Redesigning a minibinder against a Shewanella RNA 2',3'-cyclic phosphodiesterase

Target phosphodiesterase: MPTQTKRVFLGFSLSQTQTQAITAIQVQLPNNVRLVPSANLHMTLAFFGAATPAQLSALIDKVNRLHKPKFSVTLDTLSHWAKPKILCLRGDASDNRLLQLALDTQSLANELGLHCSEHHYNPHITLSRKAKAEVSGVDYQAIILHPKRLQLFESHPGPNGVEYPTLHSWPLS

Starting binder, 71 residues: MPIWERPYPFSKMSMAELARLAREALDSGDDEASGFIEDVLDQAWRLVLKHGPDPEQEALQARYDRLYRDY

Predicted complex (target, then binder):
Amino acid sequence: MPTQTKRVFLGFSLSQTQTQAITAIQVQLPNNVRLVPSANLHMTLAFFGAATPAQLSALIDKVNRLHKPKFSVTLDTLSHWAKPKILCLRGDASDNRLLQLALDTQSLANELGLHCSEHHYNPHITLSRKAKAEVSGVDYQAIILHPKRLQLFESHPGPNGVEYPTLHSWPLS
Amino acid sequence: MPIWERPYPFSKMSMAELARLAREALDSGDDEASGFIEDVLDQAWRLVLKHGPDPEQEALQARYDRLYRDY
Repeated sequence: MPTQTKRVFLGFSLSQTQTQAITAIQVQLPNNVRLVPSANLHMTLAFFGAATPAQLSALIDKVNRLHKPKFSVTLDTLSHWAKPKILCLRGDASDNRLLQLALDTQSLANELGLHCSEHHYNPHITLSRKAKAEVSGVDYQAIILHPKRLQLFESHPGPNGVEYPTLHSWPLS
Repeated sequence: MPIWERPYPFSKMSMAELARLAREALDSGDDEASGFIEDVLDQAWRLVLKHGPDPEQEALQARYDRLYRDY
């Protein structure tokens, strides 16, 4: 039986208003970066990398049973992360509910043999890739996220670039 | 001129050719290549979906993810 993997991550979609706020930041960025398309904007909770069908089924089952609280996070800092070459709007997981959700999902990844981050969870929205330098003079306000759903996304190669179809969705409560 | 600054017809390249580009760029240790490696590996992933798993592609993708997606 063929074992076709999917590249998957957990995350949160943006509202239309939040997307518009991000787009207003993106238009101020230098013209030599690769902007994240509006349809792809999100805040990642956990990146798992390649998952086999068995790992994916097990992941969905474990997330089904996970405590998935509502939380609030404020993204107030425009940052350049030099190694991955991204510009992002970031905050801190000061809401313990978000921090615990991030820790719980990393524990699930480890149990299933999926990619686990070695870094502290840094909530952020990636604005652009291929960004070689910090930027200055960008006018923006903090964005507050209060997501209603947690989504499992696939990173899938589409005809016009990468797409993030939703494989599964859960209400936060 | 570094390989990641040249144009490539990715959609016409074989898995072996794509793997060589990704491996060479990863081996360089130059983080300026991260966007290029992503583009190469995205095309390689299309070939995996079409033709089935490839162990070298899997290893290269894992190297990229550790370096550039572990944030």

The target site is rich in positive charge, from R7, R34, K83, K85, R129 and K130. It also offers nonpolar surface at F47, W81 and the loop around P157. The binder meets it with helix 2, helix 3 and a short tail. All structures and binding outcomes here are computed, not measured. Each design is made from the best one so far, called the parent, and compared with it.

1. The first design changes D to F at position 42, in helix 2, and Y to F at position 68, in helix 3. Binder D42 only grazes target P157, while Y68 rests against target K83. With both in place, the binder is predicted to underperform the parent, which is kept. F42 lies against target P157, G161 and V162, and F68 retains its contact. The added packing does not explain the loss, and either substitution could be responsible.

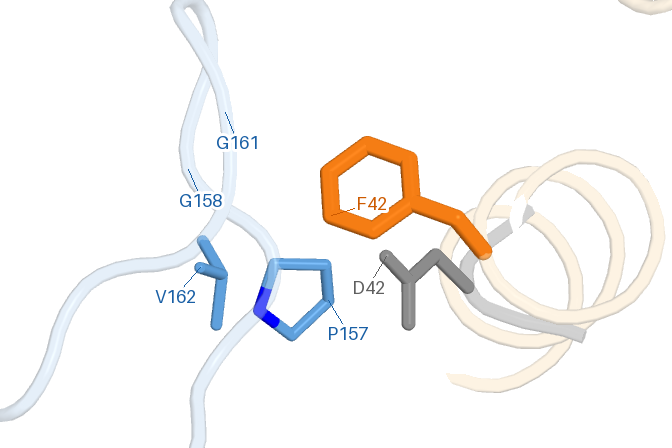
D to F at position 42, with the old side chain gray, the new one orange, and target P157, G158, G161 and V162 blue. Only one of the repeated predictions is pictured each time, with dashes for its possible hydrogen bonds; some don't hold up in repeat predictions, and the text doesn't count them.

2. Helix 2 takes F to R at position 36 and E to R at position 38. F36 has no stable target contact, while E38 forms a salt bridge with target R129. Against the parent, this variant loses heavily on predicted affinity. No reliable bound arrangement emerges, plausibly because an acid is lost and two positive charges are added near a basic surface.

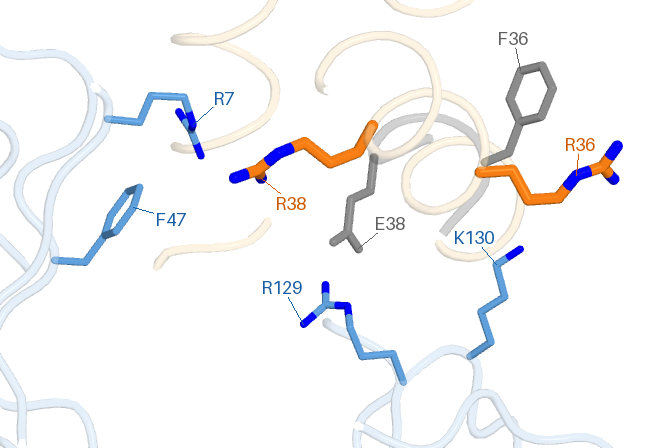
F to R at position 36 and E to R at position 38, overlaid on the parent's pose near target R7, F47, R129 and K130.

3. D to F at position 42 returns, with D to S at position 70 in the tail. D42 grazes target P157, and D70 hydrogen-bonds along the target's H115 to H119 stretch, close to its acidic E118. Predicted recognition of the target is better, and this design becomes the parent. F42 again covers target P157, G161 and V162, while S70 makes just a backbone hydrogen bond to target S117. Binder D31, E38 and W45 gain contacts with target K85, R34 and V162, respectively. Nonpolar packing and relief of charge repulsion may both contribute.

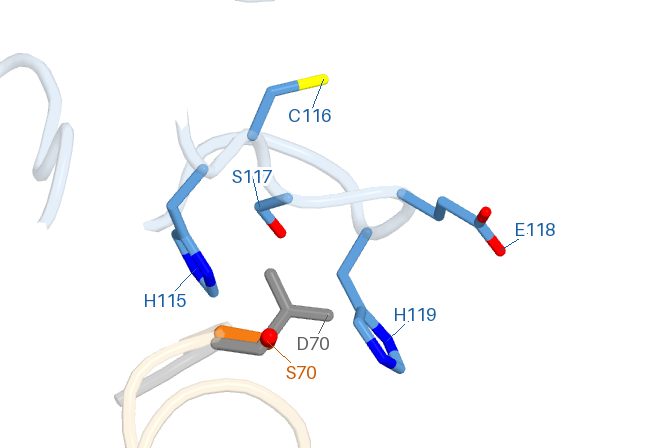
D to S at position 70, beside target residues H115 through H119.

4. Helix 2 receives E to D at position 32 and G to S at position 35. Both old residues skim target K85, and G35 also skims target K130. This variant is predicted to bind more tightly than the parent, and replaces it. D32 makes a backbone hydrogen bond to target K85, S35 remains peripheral, and binder P53 leaves target Q4. The shorter acid may fit better, or replacing flexible glycine may steady the helix.

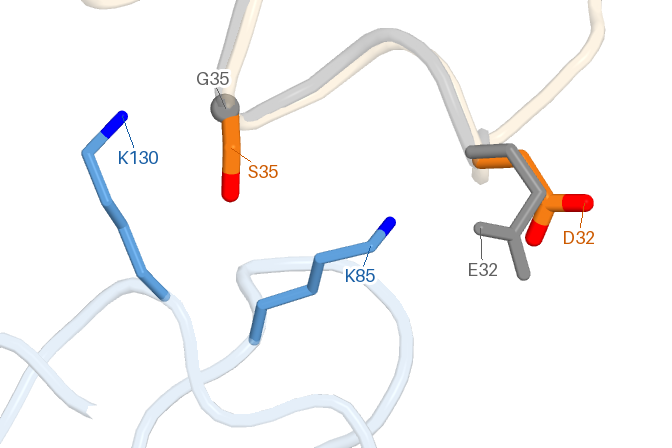
E to D at position 32 and G to S at position 35, with target K85 and K130.

5. Two loop residues change, F to L at position 10 and Y to F at position 71. F10 has no lasting target contact, while Y71 lies against target W81 and P84. With these in place, the modelled binder appears to match the parent, which stays. L10 remains off the interface, and F71 meets target W81 and H119, suggesting that the hydroxyl at position 71 is dispensable.

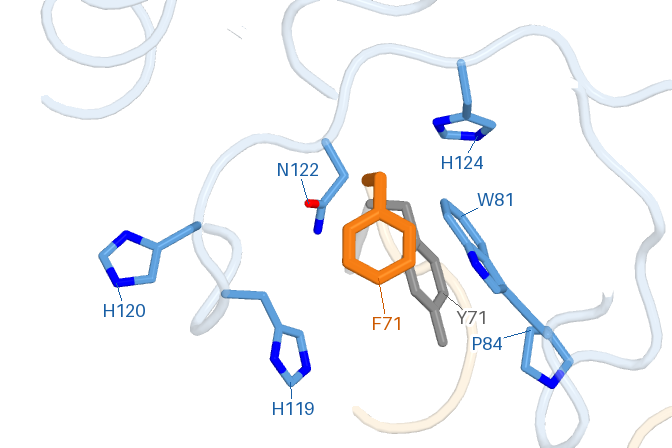
Y to F at position 71, with target residues including W81, P84 and H119.

6. This design pairs Y to F at position 68 with R to M at position 69, in the tail. Y68 contacts target K83 and P84. R69 rests on target F47, near the like charge of target R7, and makes a backbone hydrogen bond to target H115. Against the parent, the variant loses on computed affinity. Among those target partners, F68 keeps only K83 and M69 only F47. Binder D32 also loses its bond to target K85, so a thinner interface may be the cause.

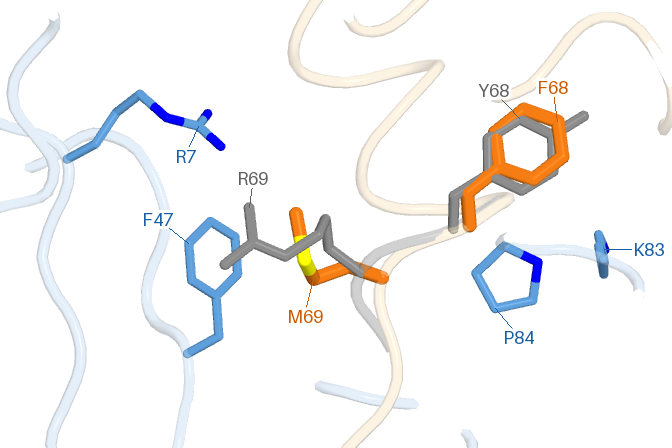
Y to F at position 68 and R to M at position 69, with target R7, F47, K83 and P84.

7. R to M at position 69 now accompanies L to R at position 67, in helix 3. R69 touches target F47 and H115, whereas L67 has no steady partner in this parent. Predicted recognition is intact but no better, so the parent stays. M69 preserves both contacts, and R67 sits near target K83. Removing one charge repulsion may offset adding another.

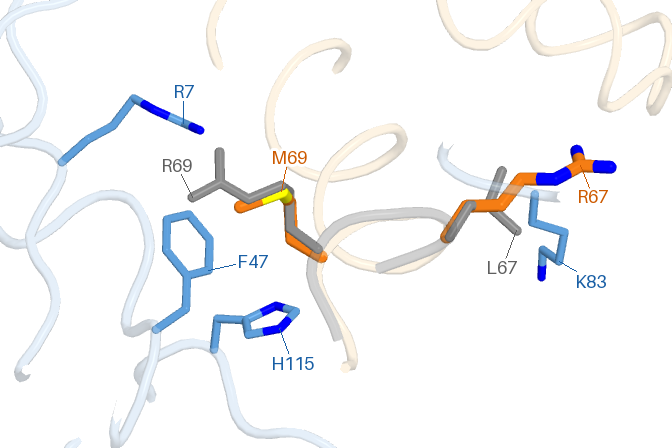
L to R at position 67 and R to M at position 69, with target R7, F47, K83 and H115.

8. L to R at position 67 is combined with Y to F at position 68. Of the old residues, only Y68 holds the target, at K83 and P84. The variant is expected to bind less tightly than the parent. R67 gains a backbone hydrogen bond to target K83, but F68 misses target P84 and binder Y64 loses its bond to target R129. Every design carrying F68 has lost ground, while its companion substitutions fare better elsewhere, which suggests that this tyrosine's hydroxyl matters.

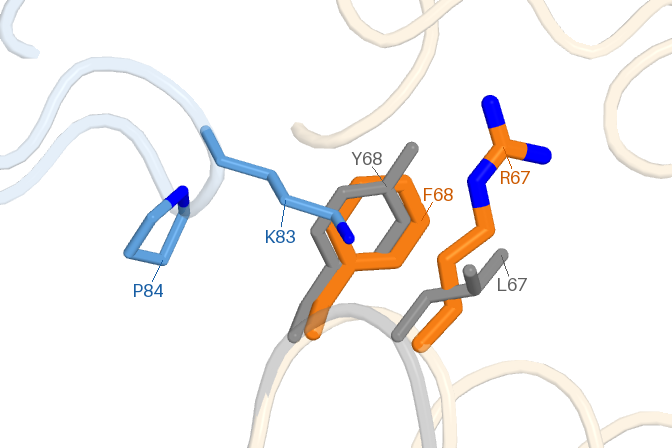
L to R at position 67 and Y to F at position 68, with target K83 and P84.

9. The substitutions are F to Y at position 42 and D to E at position 65. F42 covers the target's P157 loop, and D65, in helix 3, pairs with target R7 and touches target F47. With these in place, the binder is predicted to fall far short of the parent. Both new residues keep the old contacts, and Y42 adds hydrogen bonds to the target backbone at G158, G161 and V162. The contacts do not explain the drop, though burying a hydroxyl or accommodating a longer acid could be costly.

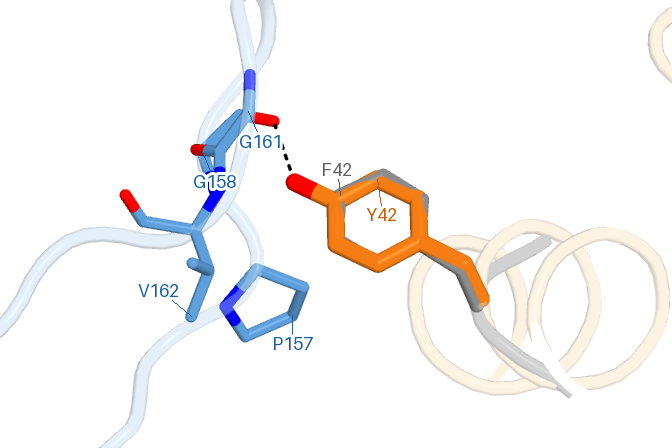
F to Y at position 42, with target P157, G158, G161 and V162.

10. Helix 2 takes A to R at position 33 and V to M at position 48. A33 brushes target K85, and V48 has no regular target partner. Against the parent, this variant loses on predicted affinity. Neither new side chain engages the target steadily, so the effect is probably indirect. Binder D32 trades its backbone bond to target K85 for a salt bridge, and binder S34 and Y64 lose hydrogen bonds to the target.

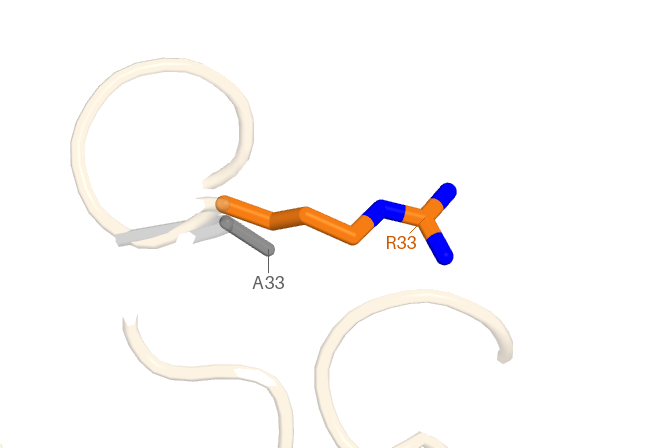
A to R at position 33, with no target residue near enough to draw.

11. Next come E to L at position 38 and D to M at position 39, in helix 2. E38 forms salt bridges with target R34 and R129, and D39 with target R34 and K130. Predicted recognition is far poorer than the parent's. The binder finds no convincing placement, probably because nonpolar side chains cannot balance this cluster of positive charges.

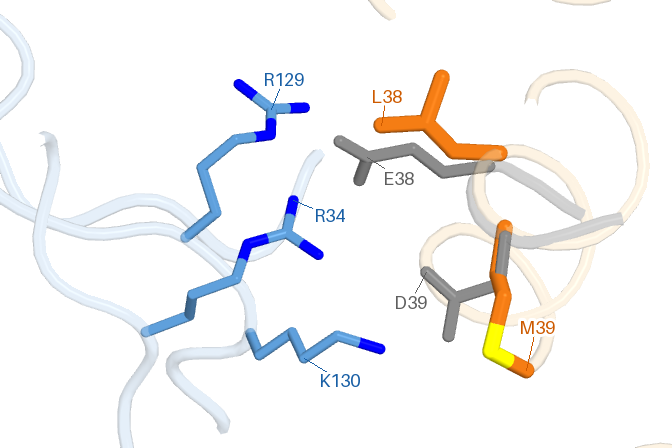
E to L at position 38 and D to M at position 39, overlaid on the parent's pose near target R34, R129 and K130.

12. This design changes D to R at position 31 and D to E at position 39. In helix 2, D31 contacts target K83 and K85, while D39 bridges target R34 and K130. The variant is predicted to bind far less tightly than the parent. Its bound position is uncertain. Arginine may be repelled by the target lysines, and glutamate may be too long to preserve the bridges.

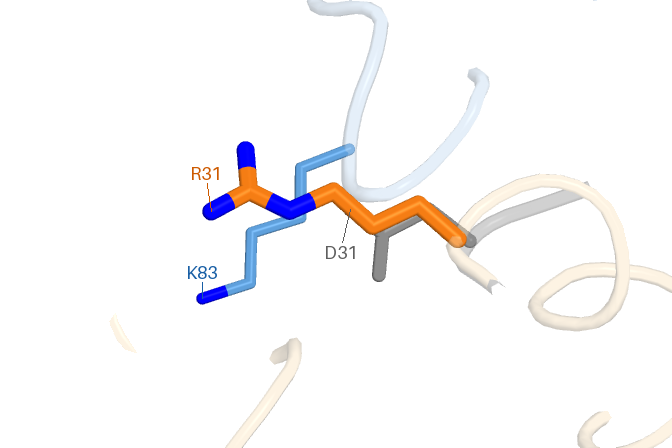
D to R at position 31, beside target K83.

13. Helix 3 receives Q to I at position 61 and R to Q at position 66. Q61 leans on target R7, and R66 just reaches target H115. With both in place, the modelled binder appears to underperform the parent. The new residues keep those contacts, but binder D32 and R69 lose their backbone hydrogen bonds to the target, perhaps reflecting a shift in seating.

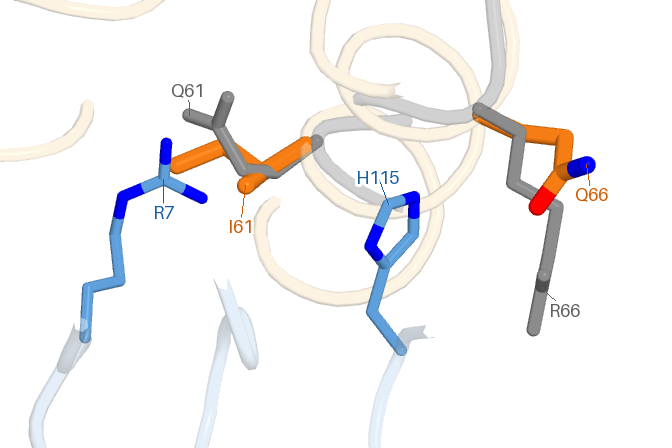
Q to I at position 61 and R to Q at position 66, with target R7 and H115.

14. The substitutions are W to V at position 45, in helix 2, and Y to Q at position 71. W45 spans target R7, S155, H156, P157 and V162, and Y71 meets target W81 and P84. Against the parent, the variant loses by a wide margin on computed affinity. No dependable complex emerges. Smaller side chains probably cannot replace the rings' broad packing, though the two effects cannot be separated.

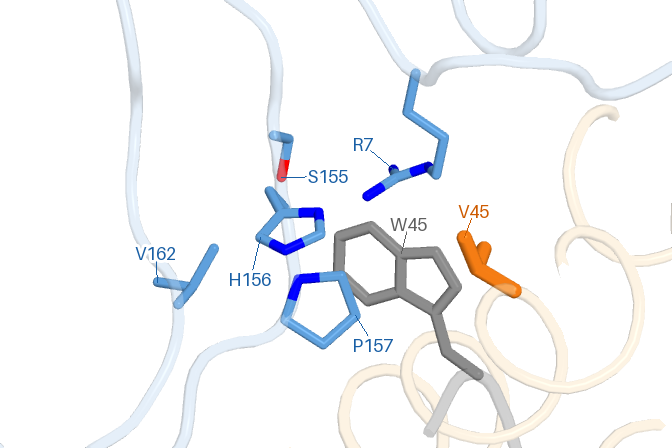
W to V at position 45, with target R7, S155, H156, P157 and V162.

15. The tail takes R to K at position 69 and Y to T at position 71. R69 contacts target F47 and H115, and Y71 target W81 and P84. Predicted recognition is much poorer than the parent's, with no well-defined binding mode. Since lysine preserves the charge and phenylalanine is tolerated at position 71, losing the ring is the likelier cause.

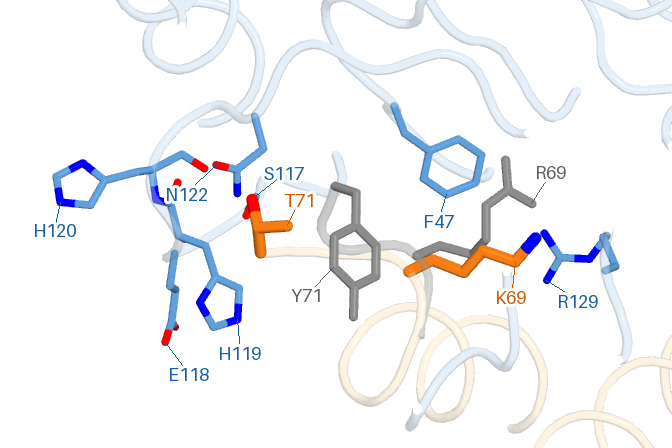
R to K at position 69 and Y to T at position 71, overlaid on the parent's pose near target residues including F47, H119 and R129.

16. D to E at position 39 is paired with R to Y at position 69. D39 bridges target R34 and K130, while R69 touches target F47 and H115. The variant is expected to bind less tightly than the parent. E39 loses both salt bridges and only grazes target K130, while Y69 retains just target F47. Charge alone seems insufficient at position 39, although the tyrosine may share the blame.

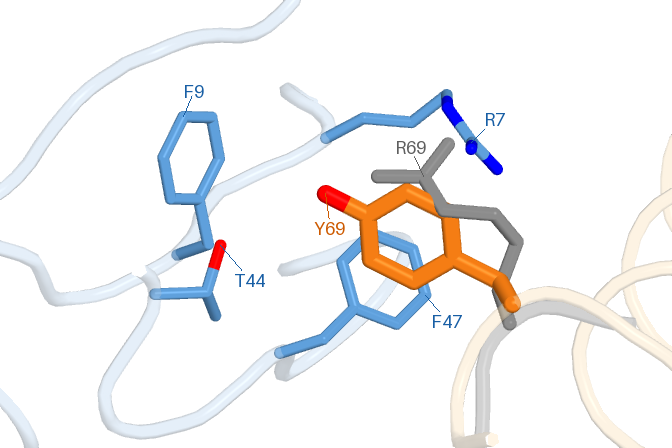
R to Y at position 69, with target R7, F9, T44 and F47.

17. This design changes P to L at position 53, in a loop, and Y to E at position 68. P53 touches target P2, and Y68 rests on target K83 and P84. With these in place, the binder is predicted to underperform the parent badly, and it cannot be placed reliably. An acid may be a poor replacement for ring packing even beside a lysine, and removing proline may also reshape the loop.

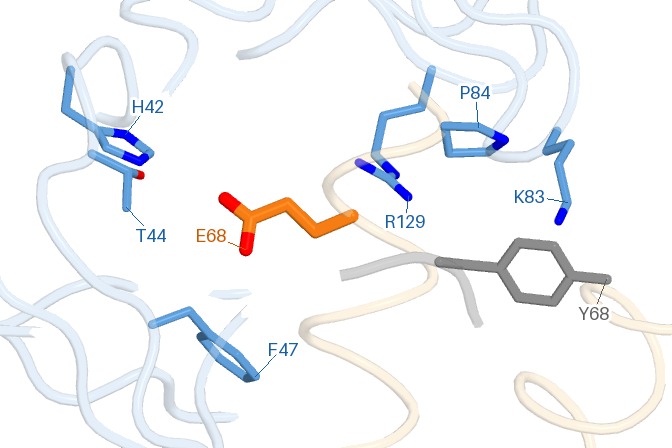
Y to E at position 68, overlaid on the parent's pose near target residues including F47, K83, P84 and R129.

The best overall is design 4, predicted to bind far better than the start. It carries E to D at position 32, G to S at position 35, D to F at position 42 and D to S at position 70.

Final binder: MPIWERPYPFSKMSMAELARLAREALDSGDDDASSFIEDVLFQAWRLVLKHGPDPEQEALQARYDRLYRSY

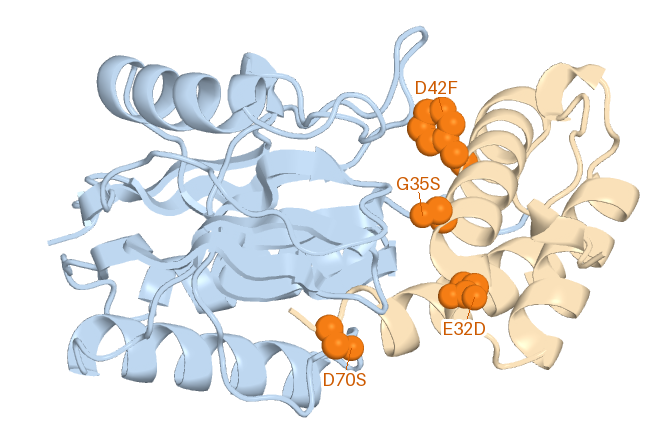
The final complex, with the target pale blue, the binder pale orange and the substituted side chains as orange spheres.

The predictions favor a binder with precisely placed acids: E38 and D39 facing target R34, R129 and K130, D65 facing target R7, and D31 and D32 beside target K83 and K85. They also favor aromatic packing, with F42 and W45 on the target's P157 loop, tyrosine at position 68 against target K83 and P84, and tyrosine or phenylalanine at position 71 against target W81. Serine appears to suit binder positions 35 and 70, while positions 67 and 69 allow some variation.

Because substitutions come in pairs, these preferences remain inferences. The predictions argue against adding arginine at binder positions 31, 33, 36 or 38, removing the acids at 38 and 39, lengthening those at 39 or 65, or giving up the interface rings. Even a hydroxyl deserves care, since the favored designs have one at position 68 and none at position 42.